Student: The target is the major tail protein from Aeromicrobium: MAIKSYIVGPGSLIFGAPGSPEEMAAQITSCTATPSADVGDPVDVLSGEQLPGERTTTWVLEGNFLQDISETGITTYTLDNDGVTVPFVFIPNDVEARSLSGNVIIAATAIGGDVKARANADFEFSCVGTPALGDVAP

The starting nanobody, numbered sequentially along its chain, is: EVQLVESGGGLVQPGGSLRLSCVGSGRGAGFDIAGWYRQAPGQEPEFLARILYSGDTDYADSVKGRFTISRDLAKSTVYLQMDYLKPEDTAVYYCNAFRIRERLFAWGQGTQVTVSS

Predicted starting complex, target first:
């Protein structure tokens, strides 16, 4: 099998909170869905055996965007929806026609930055449940 | 441009059942991904269920085993079958849907479900 790869972008990022279903990709400079596995402590029992710890996996949707504090901008969106669980769809590359979908808890992001620099902000939205990778309908 | 209309809510006794419907209309009247949420007074919205384009489903732990999401793609309709209803299920129920290629997302207006004796 030949080595396969793809370049991130052009793609899409859509959030389903009130205020706008509009494409956010014009502001996004990076976007990654990152898993993190956590394994609990093993349980020792009187017989001398050890039960393995429970494994859990959590996901975050994280990245960076150019700030837009206009009424319909992405910065305002994160402020207005802070703490709200919303559905999302992330398409890393439009040509591949694969989407990552799930639910995230929106968190307010930074406003402002260095004088004379383009303001950006990091975002990190915790996923509720495991996001799913699937085909985009034809 | 996508419009979603919920129906099927109402008053039901504890232990009863309801079937909610969510009908999509407007441009390209299908769904790629659809889901159900609810919001009780003074509470944050709660995810309940979703159905992917593949037909795969996912449920919140609080409703697993009692609620079932399904769909009829030909009718652009998503259903939520709710069984063994409890007073704590009282809320406004909302559907939502994505049309990924059109880059559209919509919520319905909500339908009230009240569970009381």
């Amino acid at each position: 099998m030949a080595i396969k790869s793809y370049i991130v972008g052009p793609g899409s990022l859509i959030f389903g909170a009130p205020g706008s279903p509009e494409e956010m990709a014009a502001q996004i400079t990076s976007c990654t869905a990152t898993p993190s596995a956590d394994v609990g402590d093993p349980v020792d029992v009187l017989s001398g055996e050890q039960l393995p710890g429970e494994r859990t996996t959590t996901w975050v949707l994280e990245g960076n965007f150019l700030q837009d504090i206009s009424e319909t901008g992405i910065t305002t969106y994160t402020l207005d929806n802070d703490g709200v669980t919303v559905p999302f769809v992330f398409i890393p590359n439009d040509v591949e026609a694969r989407s990552l979908s799930g639910n995230v808890i929106i968190a307010a992001t930074a406003i402002g930055g260095d004088v004379k620099a383009r303001a950006n902000a990091d975002f990190e939205f915790s996923c509720v449940g495991t996001p799913a990778l699937g085909d985009v309908a034809p | 441009e996508v419009q979603l209309v919920e129906s099927g809510g109402g008053l039901v006794q504890p232990g009863g059942s309801l079937r909610l419907s969510c009908v999509g209309s407007g441009r390209g009247a299908g769904f790629d991904i659809a889901g159900w949420y609810r919001q009780a007074p003074g509470q944050e919205p709660e995810f309940l269920a979703r159905i992917l384009y593949s037909g795969d489903t996912d449920y919140a732990d609080s409703v697993k085993g009692r609620f079932t999401i399904s769909r009829d793609l030909a009718k652009s309709t998503v259903y939520l079958q709710m069984d063994y209803l409890k007073p704590e299920d009282t809320a406004v129920y909302y559907c939502n849907a994505f049309r990924i290629r059109e880059r559209l997302f919509a919520w319905g207006q909500g339908t009230q479900v009240t569970v009381s004796s």

Tutor: All structures and binding effects here are predicted, not measured.

Student: What do I33->S in CDR1 and F98->L in CDR3 do?

Tutor: Computed binding goes down. The binder's F98 lies against the target's I14, P87, F88 and V89, while I33 grazes target V89 and S101. The variant has no reliable pose, but smaller side chains plausibly leave this hydrophobic patch underfilled.

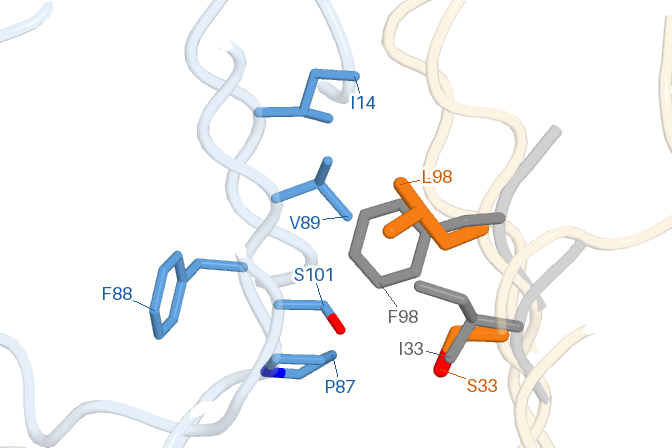
F98->L and I33->S laid onto the earlier pose near target I14, P87, F88, V89 and S101, with old side chains gray, new ones orange and target residues blue. Each close-up shows one of several predicted models, with close polar atoms joined by dashes; the discussion ignores those that don't recur across predictions.

Student: And Y53->N in CDR2 with R103->Q in CDR3?

Tutor: Computed binding drops sharply, and the pose is uncertain. The binder's Y53 rests on target A137 and P138, and its R103 hydrogen-bonds to target S12 and forms salt bridges with E23 and D94. Asparagine lacks the ring and glutamine the charge, so either could be responsible.

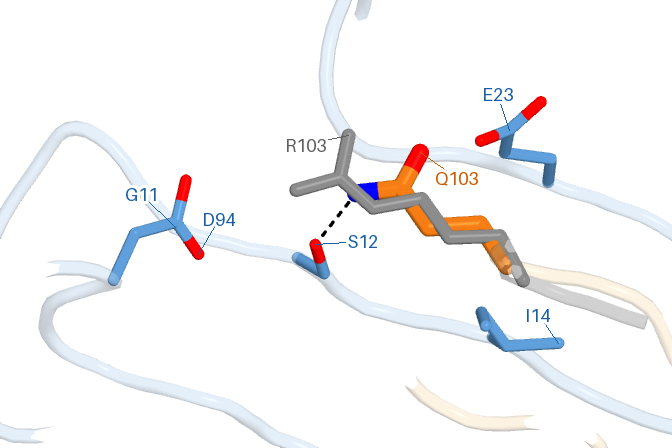
R103->Q near target S12, I14, E23 and D94.

Student: How about R50->L in CDR2 with F98->V?

Tutor: Down goes computed binding, with no dependable pose. Valine probably cannot span the patch F98 covers. Leucine also removes the polar tip of R50, which brushes target S101, G102, N103, T130 and A132.

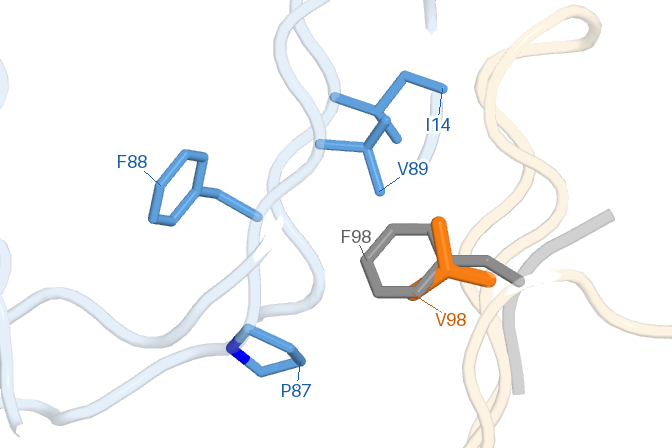
F98->V laid onto the earlier pose near target I14, P87, F88 and V89.

Student: What about G30->T in CDR1 with L104->S in CDR3?

Tutor: Computed binding goes up, and both mutations carry forward. Position 30 makes no lasting contact either way, and S104 just reaches target I14, which leucine did not. The neighboring F105 gains packing against target I14, F15 and F88, while F98 loses P87 and F88, and I100 loses V89. The gain may come from the loop settling differently.

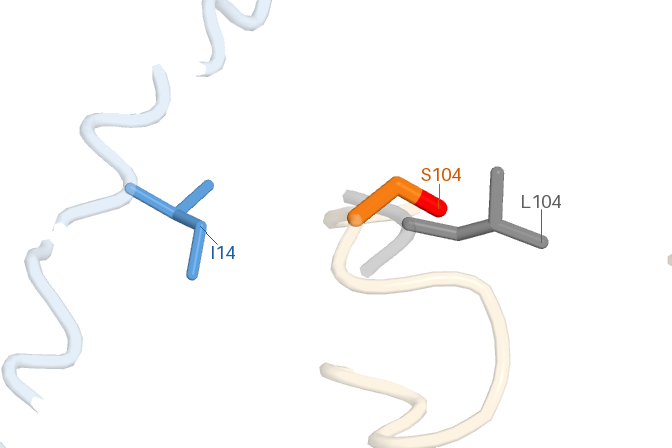
L104->S beside target I14.

Student: What happens with I100->L and R101->L in CDR3?

Tutor: Computed binding falls far below the best design so far, and the binder cannot be placed reliably. Its I100 sits against target V136, while R101 by now has no stable contact. A changed shape or a lost charge could matter, but the contacts do not settle it.

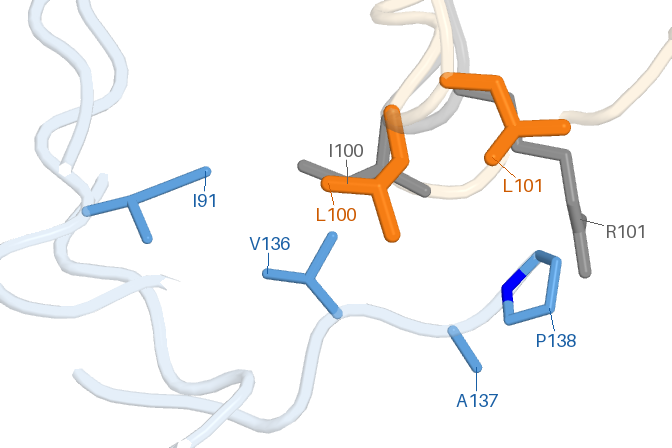
I100->L and R101->L near target I91, V136, A137 and P138.

Student: And N96->P with F98->H, both in CDR3?

Tutor: There is a large drop in computed binding, with no trustworthy pose. The binder's N96 skims target P87, and proline could distort the backbone there. Histidine is more polar than F98, so it probably suits target I14 and V89 less well.

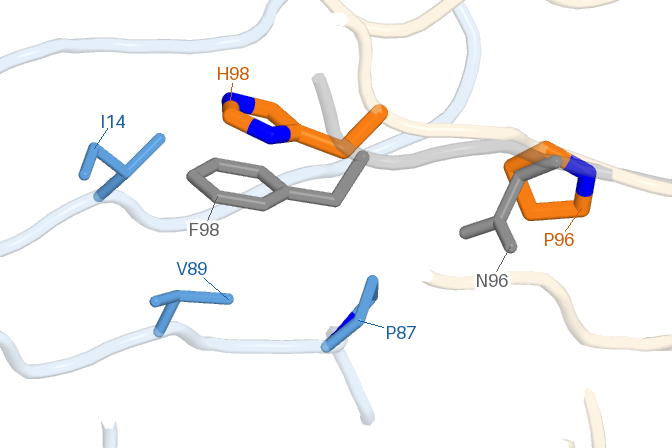
F98->H and N96->P laid onto the earlier pose near target I14, P87 and V89.

Student: What if F98->H comes with D58->N in CDR2?

Tutor: Computed binding again goes down steeply, leaving the pose unresolved. The binder's D58 only grazes target T130. The shared histidine is a natural suspect, although removing the aspartate's charge may also hurt.

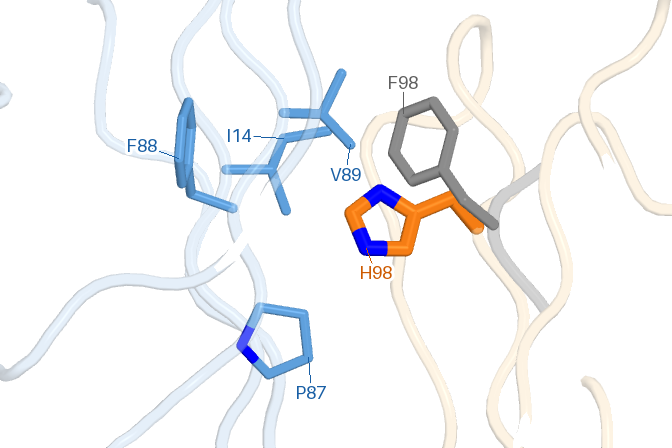
F98->H near target I14, P87, F88 and V89.

Student: What about D58->W with the reversion S104->L?

Tutor: Computed binding goes down a long way. The pose shifts, with W58 lying against target N103 instead of near T130, and L104 losing touch with I14. The binder's D32 gains a hydrogen bond to the backbone of target A137, but R50 loses those to the backbone of S101 and T130, and Y37 loses its packing on N103. The new contacts seem to displace more useful ones.

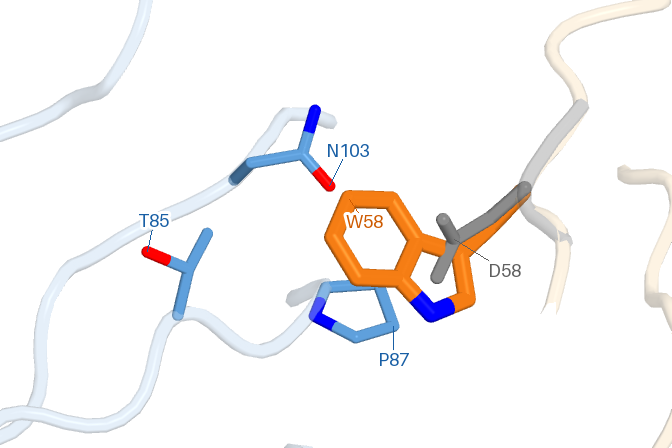
D58->W near target T85, P87 and N103, with the old binder laid onto the new pose.

Student: How do D32->M and I33->Q in CDR1 fare?

Tutor: They bring computed binding sharply down, and no clear pose emerges. The binder's D32 lightly touches target A137, and I33 brushes V89, S99 and S101. Such slight contacts explain little, though the loop's shape might depend on these residues.

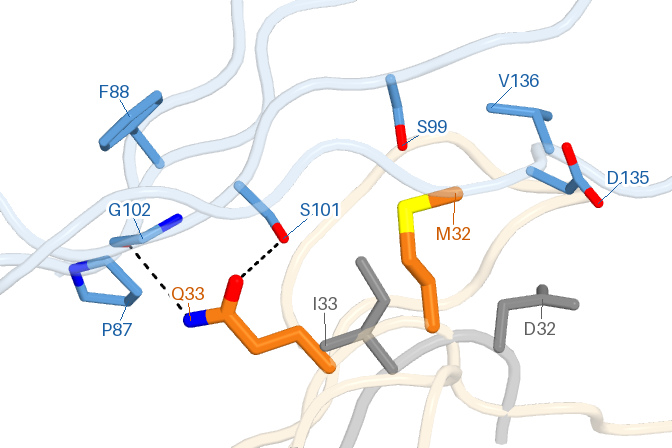
I33->Q and D32->M near target P87, F88, S99, S101 and V136.

Student: And D58->L with R101->M?

Tutor: Computed binding is much lower, with the placement uncertain. Both mutations trade a charge for a hydrophobic side chain. Since D58 merely skims target T130 and R101 holds no steady contact, the contacts leave this unexplained.

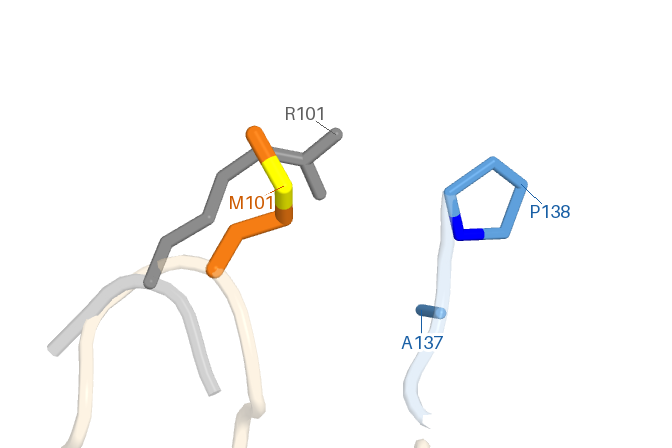
R101->M laid onto the earlier pose near target A137 and P138.

Student: What about S54->G in CDR2 with R101->K?

Tutor: Up goes computed binding, making this the best design so far. Position 54 stays off the target, K101 just reaches target P138, and Y53 gains packing against target D135. Glycine may help CDR2 adjust, while lysine keeps the charge that leucine and methionine removed.

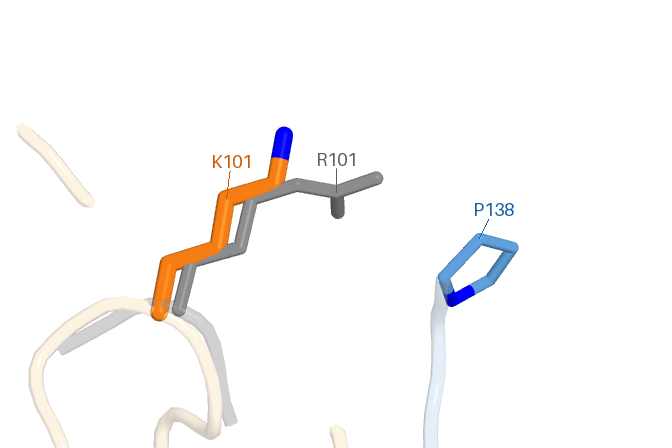
R101->K beside target P138.

Student: What do N96->Y and I100->Y do?

Tutor: Computed binding goes up, and both tyrosines are kept. Y96 lies firmly against target P87, which asparagine only grazed. Y100 covers target I91 and V136, where isoleucine met V136 and A137. The rings plausibly fill these nonpolar surfaces better. The binder's D32 also gains a hydrogen bond to the backbone of target A137, and Y37 moves its packing from target N103 to T85 and V86, though R103 loses packing against S12.

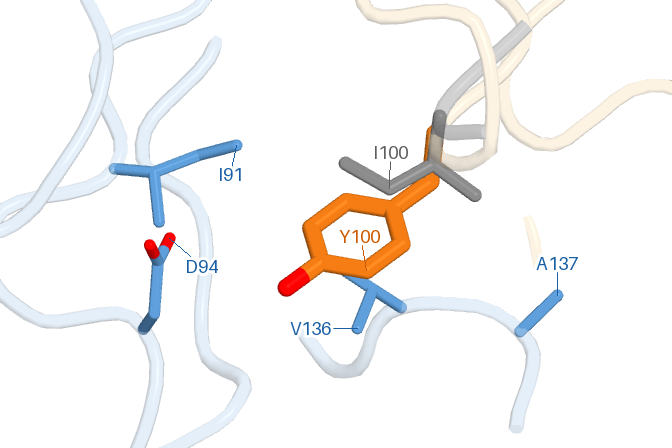
I100->Y near target I91, D94, V136 and A137.

Student: And F98->Q with R103->Y?

Tutor: The result is a steep fall in computed binding and no credible pose. Glutamine puts a polar group where F98 meets target I14 and V89. The binder's R103 hydrogen-bonds to target S12, lies along I14 and I91, and pairs with D94, a salt bridge tyrosine cannot make.

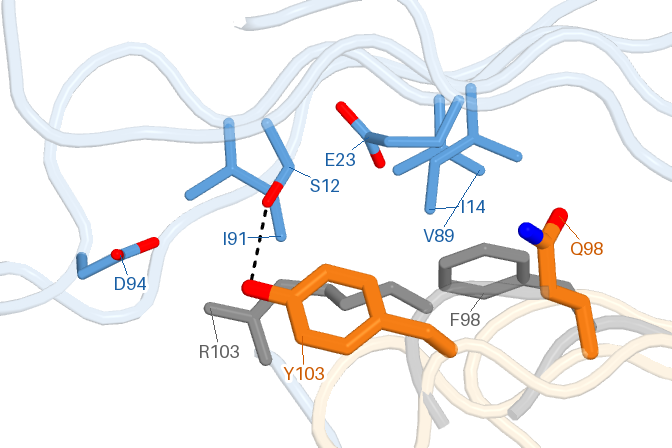
R103->Y and F98->Q near target S12, I14, V89, I91 and D94.

Student: How about D56->I in CDR2 with the reversion Y96->N?

Tutor: Computed binding goes down heavily. I56 brushes target A132, where aspartate had no stable contact, but N96 retains only a light touch on P87. The binder's Y37 loses target T85 and V86, and D32 loses its hydrogen bond, despite new packing by I33, L52 and Y53. This suggests Y96 supports the surrounding interface, though I56 may share the blame.

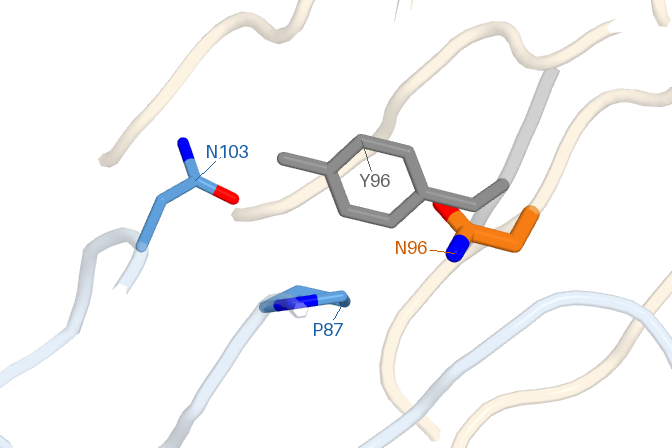
Y96->N near target P87 and N103.

Student: What happens with Y100->W and F105->V in CDR3?

Tutor: This variant takes computed binding down. W100 keeps target I91 and V136 and adds a hydrogen bond to the backbone of A137. However, F105 covers target I14, F15, G16, P87, F88 and V89, whereas valine reaches only I14 and P21. The binder's F98 picks up P87 and F88, but R103 loses I14 and I91. Losing the broad ring at 105 is the likelier cause.

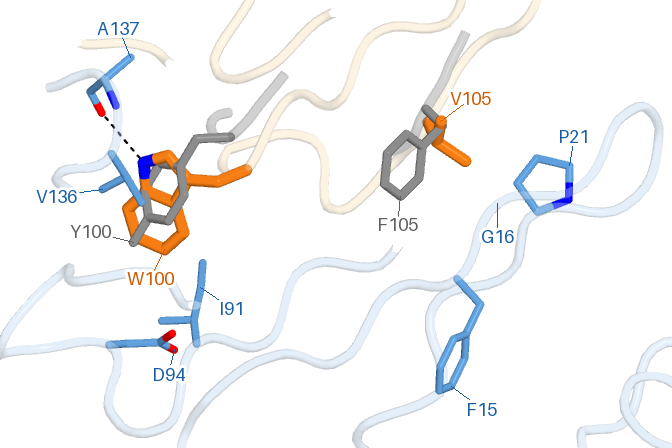
F105->V and Y100->W near target F15, G16, P21, I91, V136 and A137.

Student: And F98->L with S104->Y?

Tutor: Computed binding drops greatly. L98 still meets target I14 and V89, while Y104 loses serine's light contact with I14. The binder's R103 also loses I14, and R50 and Y53 rearrange their contacts. Bulk at 104 may disturb the loop, or leucine may fill the patch less fully.

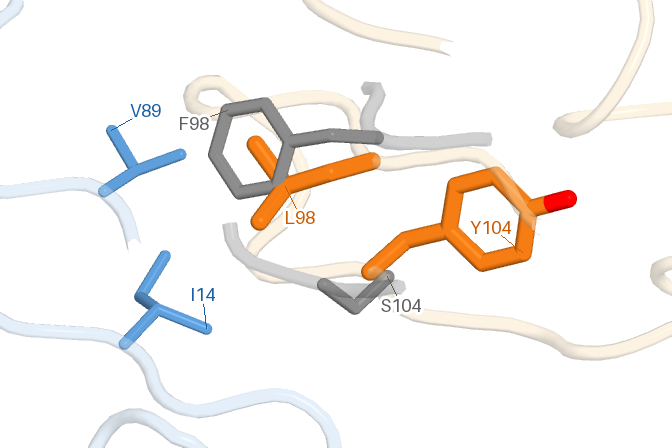
F98->L and S104->Y near target I14 and V89.

Student: What about L52->F in CDR2 with R103->K?

Tutor: A large fall in computed binding follows. F52 spreads over target S101, A132, L133 and G134, where leucine only brushed S101 and A132. K103 keeps the hydrogen bond to target S12 and contact with I14, but loses I91 and the D94 salt bridge. The binder's Y37 and Y96 lose packing too. Charge alone may not replace arginine's reach, or F52 may nudge the binder out of position.

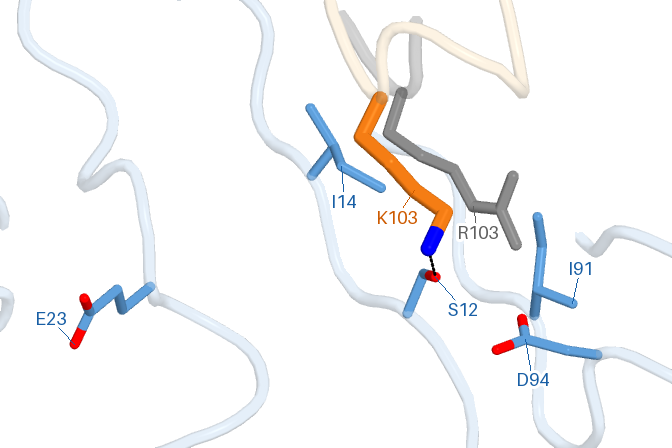
R103->K near target S12, I14, E23, I91 and D94.

Student: And L52->I with Y53->R?

Tutor: Computed binding stays about level, so neither is kept. I52 settles against target A132, and R53 keeps V136 and A137 but loses D135. The binder's R50 trades hydrogen bonds to target S101 for one to the backbone of T130. Gains and losses appear to balance.

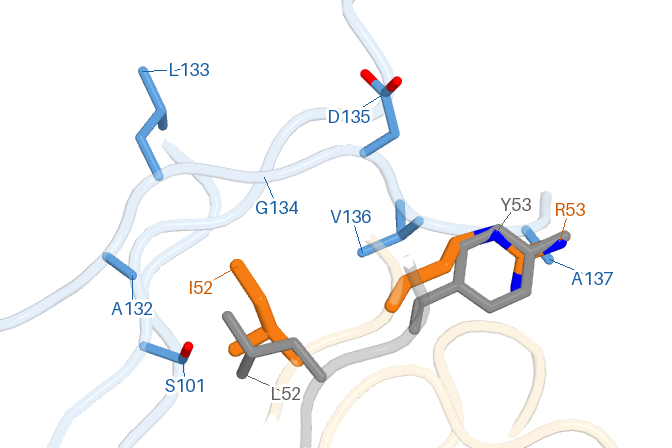
Y53->R and L52->I near target S101, A132, D135, V136 and A137.

Student: Which design comes out best overall?

Tutor: The one carrying G30->T, S54->G, N96->Y, I100->Y, R101->K and L104->S. Its computed binding is far above the start, and its interface is confidently predicted.

Its sequence is: EVQLVESGGGLVQPGGSLRLSCVGSGRGATFDIAGWYRQAPGQEPEFLARILYGGDTDYADSVKGRFTISRDLAKSTVYLQMDYLKPEDTAVYYCYAFRYKERSFAWGQGTQVTVSS

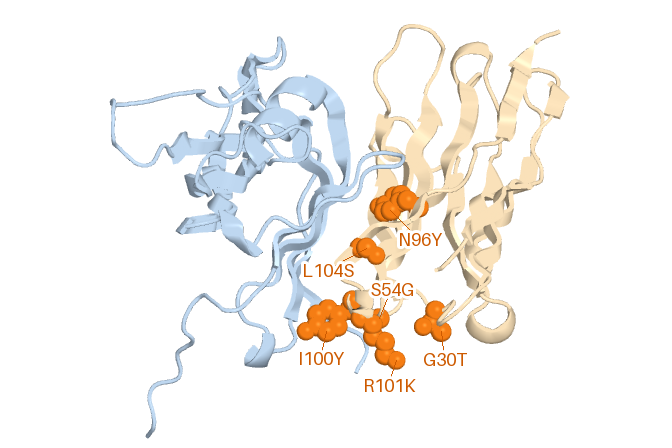
The final complex, with the target pale blue, the binder pale orange and side chains that differ from the start as orange spheres.

Student: What does this target want from a binder?

Tutor: Every mutation comes paired, so individual preferences are inferences. The predictions favor aromatic CDR3 side chains on the target's nonpolar strands: Y96 on P87, F98 on I14 and V89, Y100 on I91 and V136, and F105 across I14 to G16 and P87 to V89. They also favor arginine at binder position 103, reaching target S12 and D94, with a small serine at 104 and lysine at 101.

Around that core, the binder's R50 hydrogen-bonds to target S101, and D32 to the backbone of A137. Y53 covers target D135 to A137, though arginine seems tolerable there. Framework residues Y37, P45, F47 and W107 add contacts with target V84 to P87, N103 and G16.

The predictions argue against replacing the binder's F98, R103 or D58, shrinking F105, or putting bulk at 104, hydrophobic residues at 101 or polar ones at 33. They also disfavor extra CDR2 packing that comes at the cost of the established interface.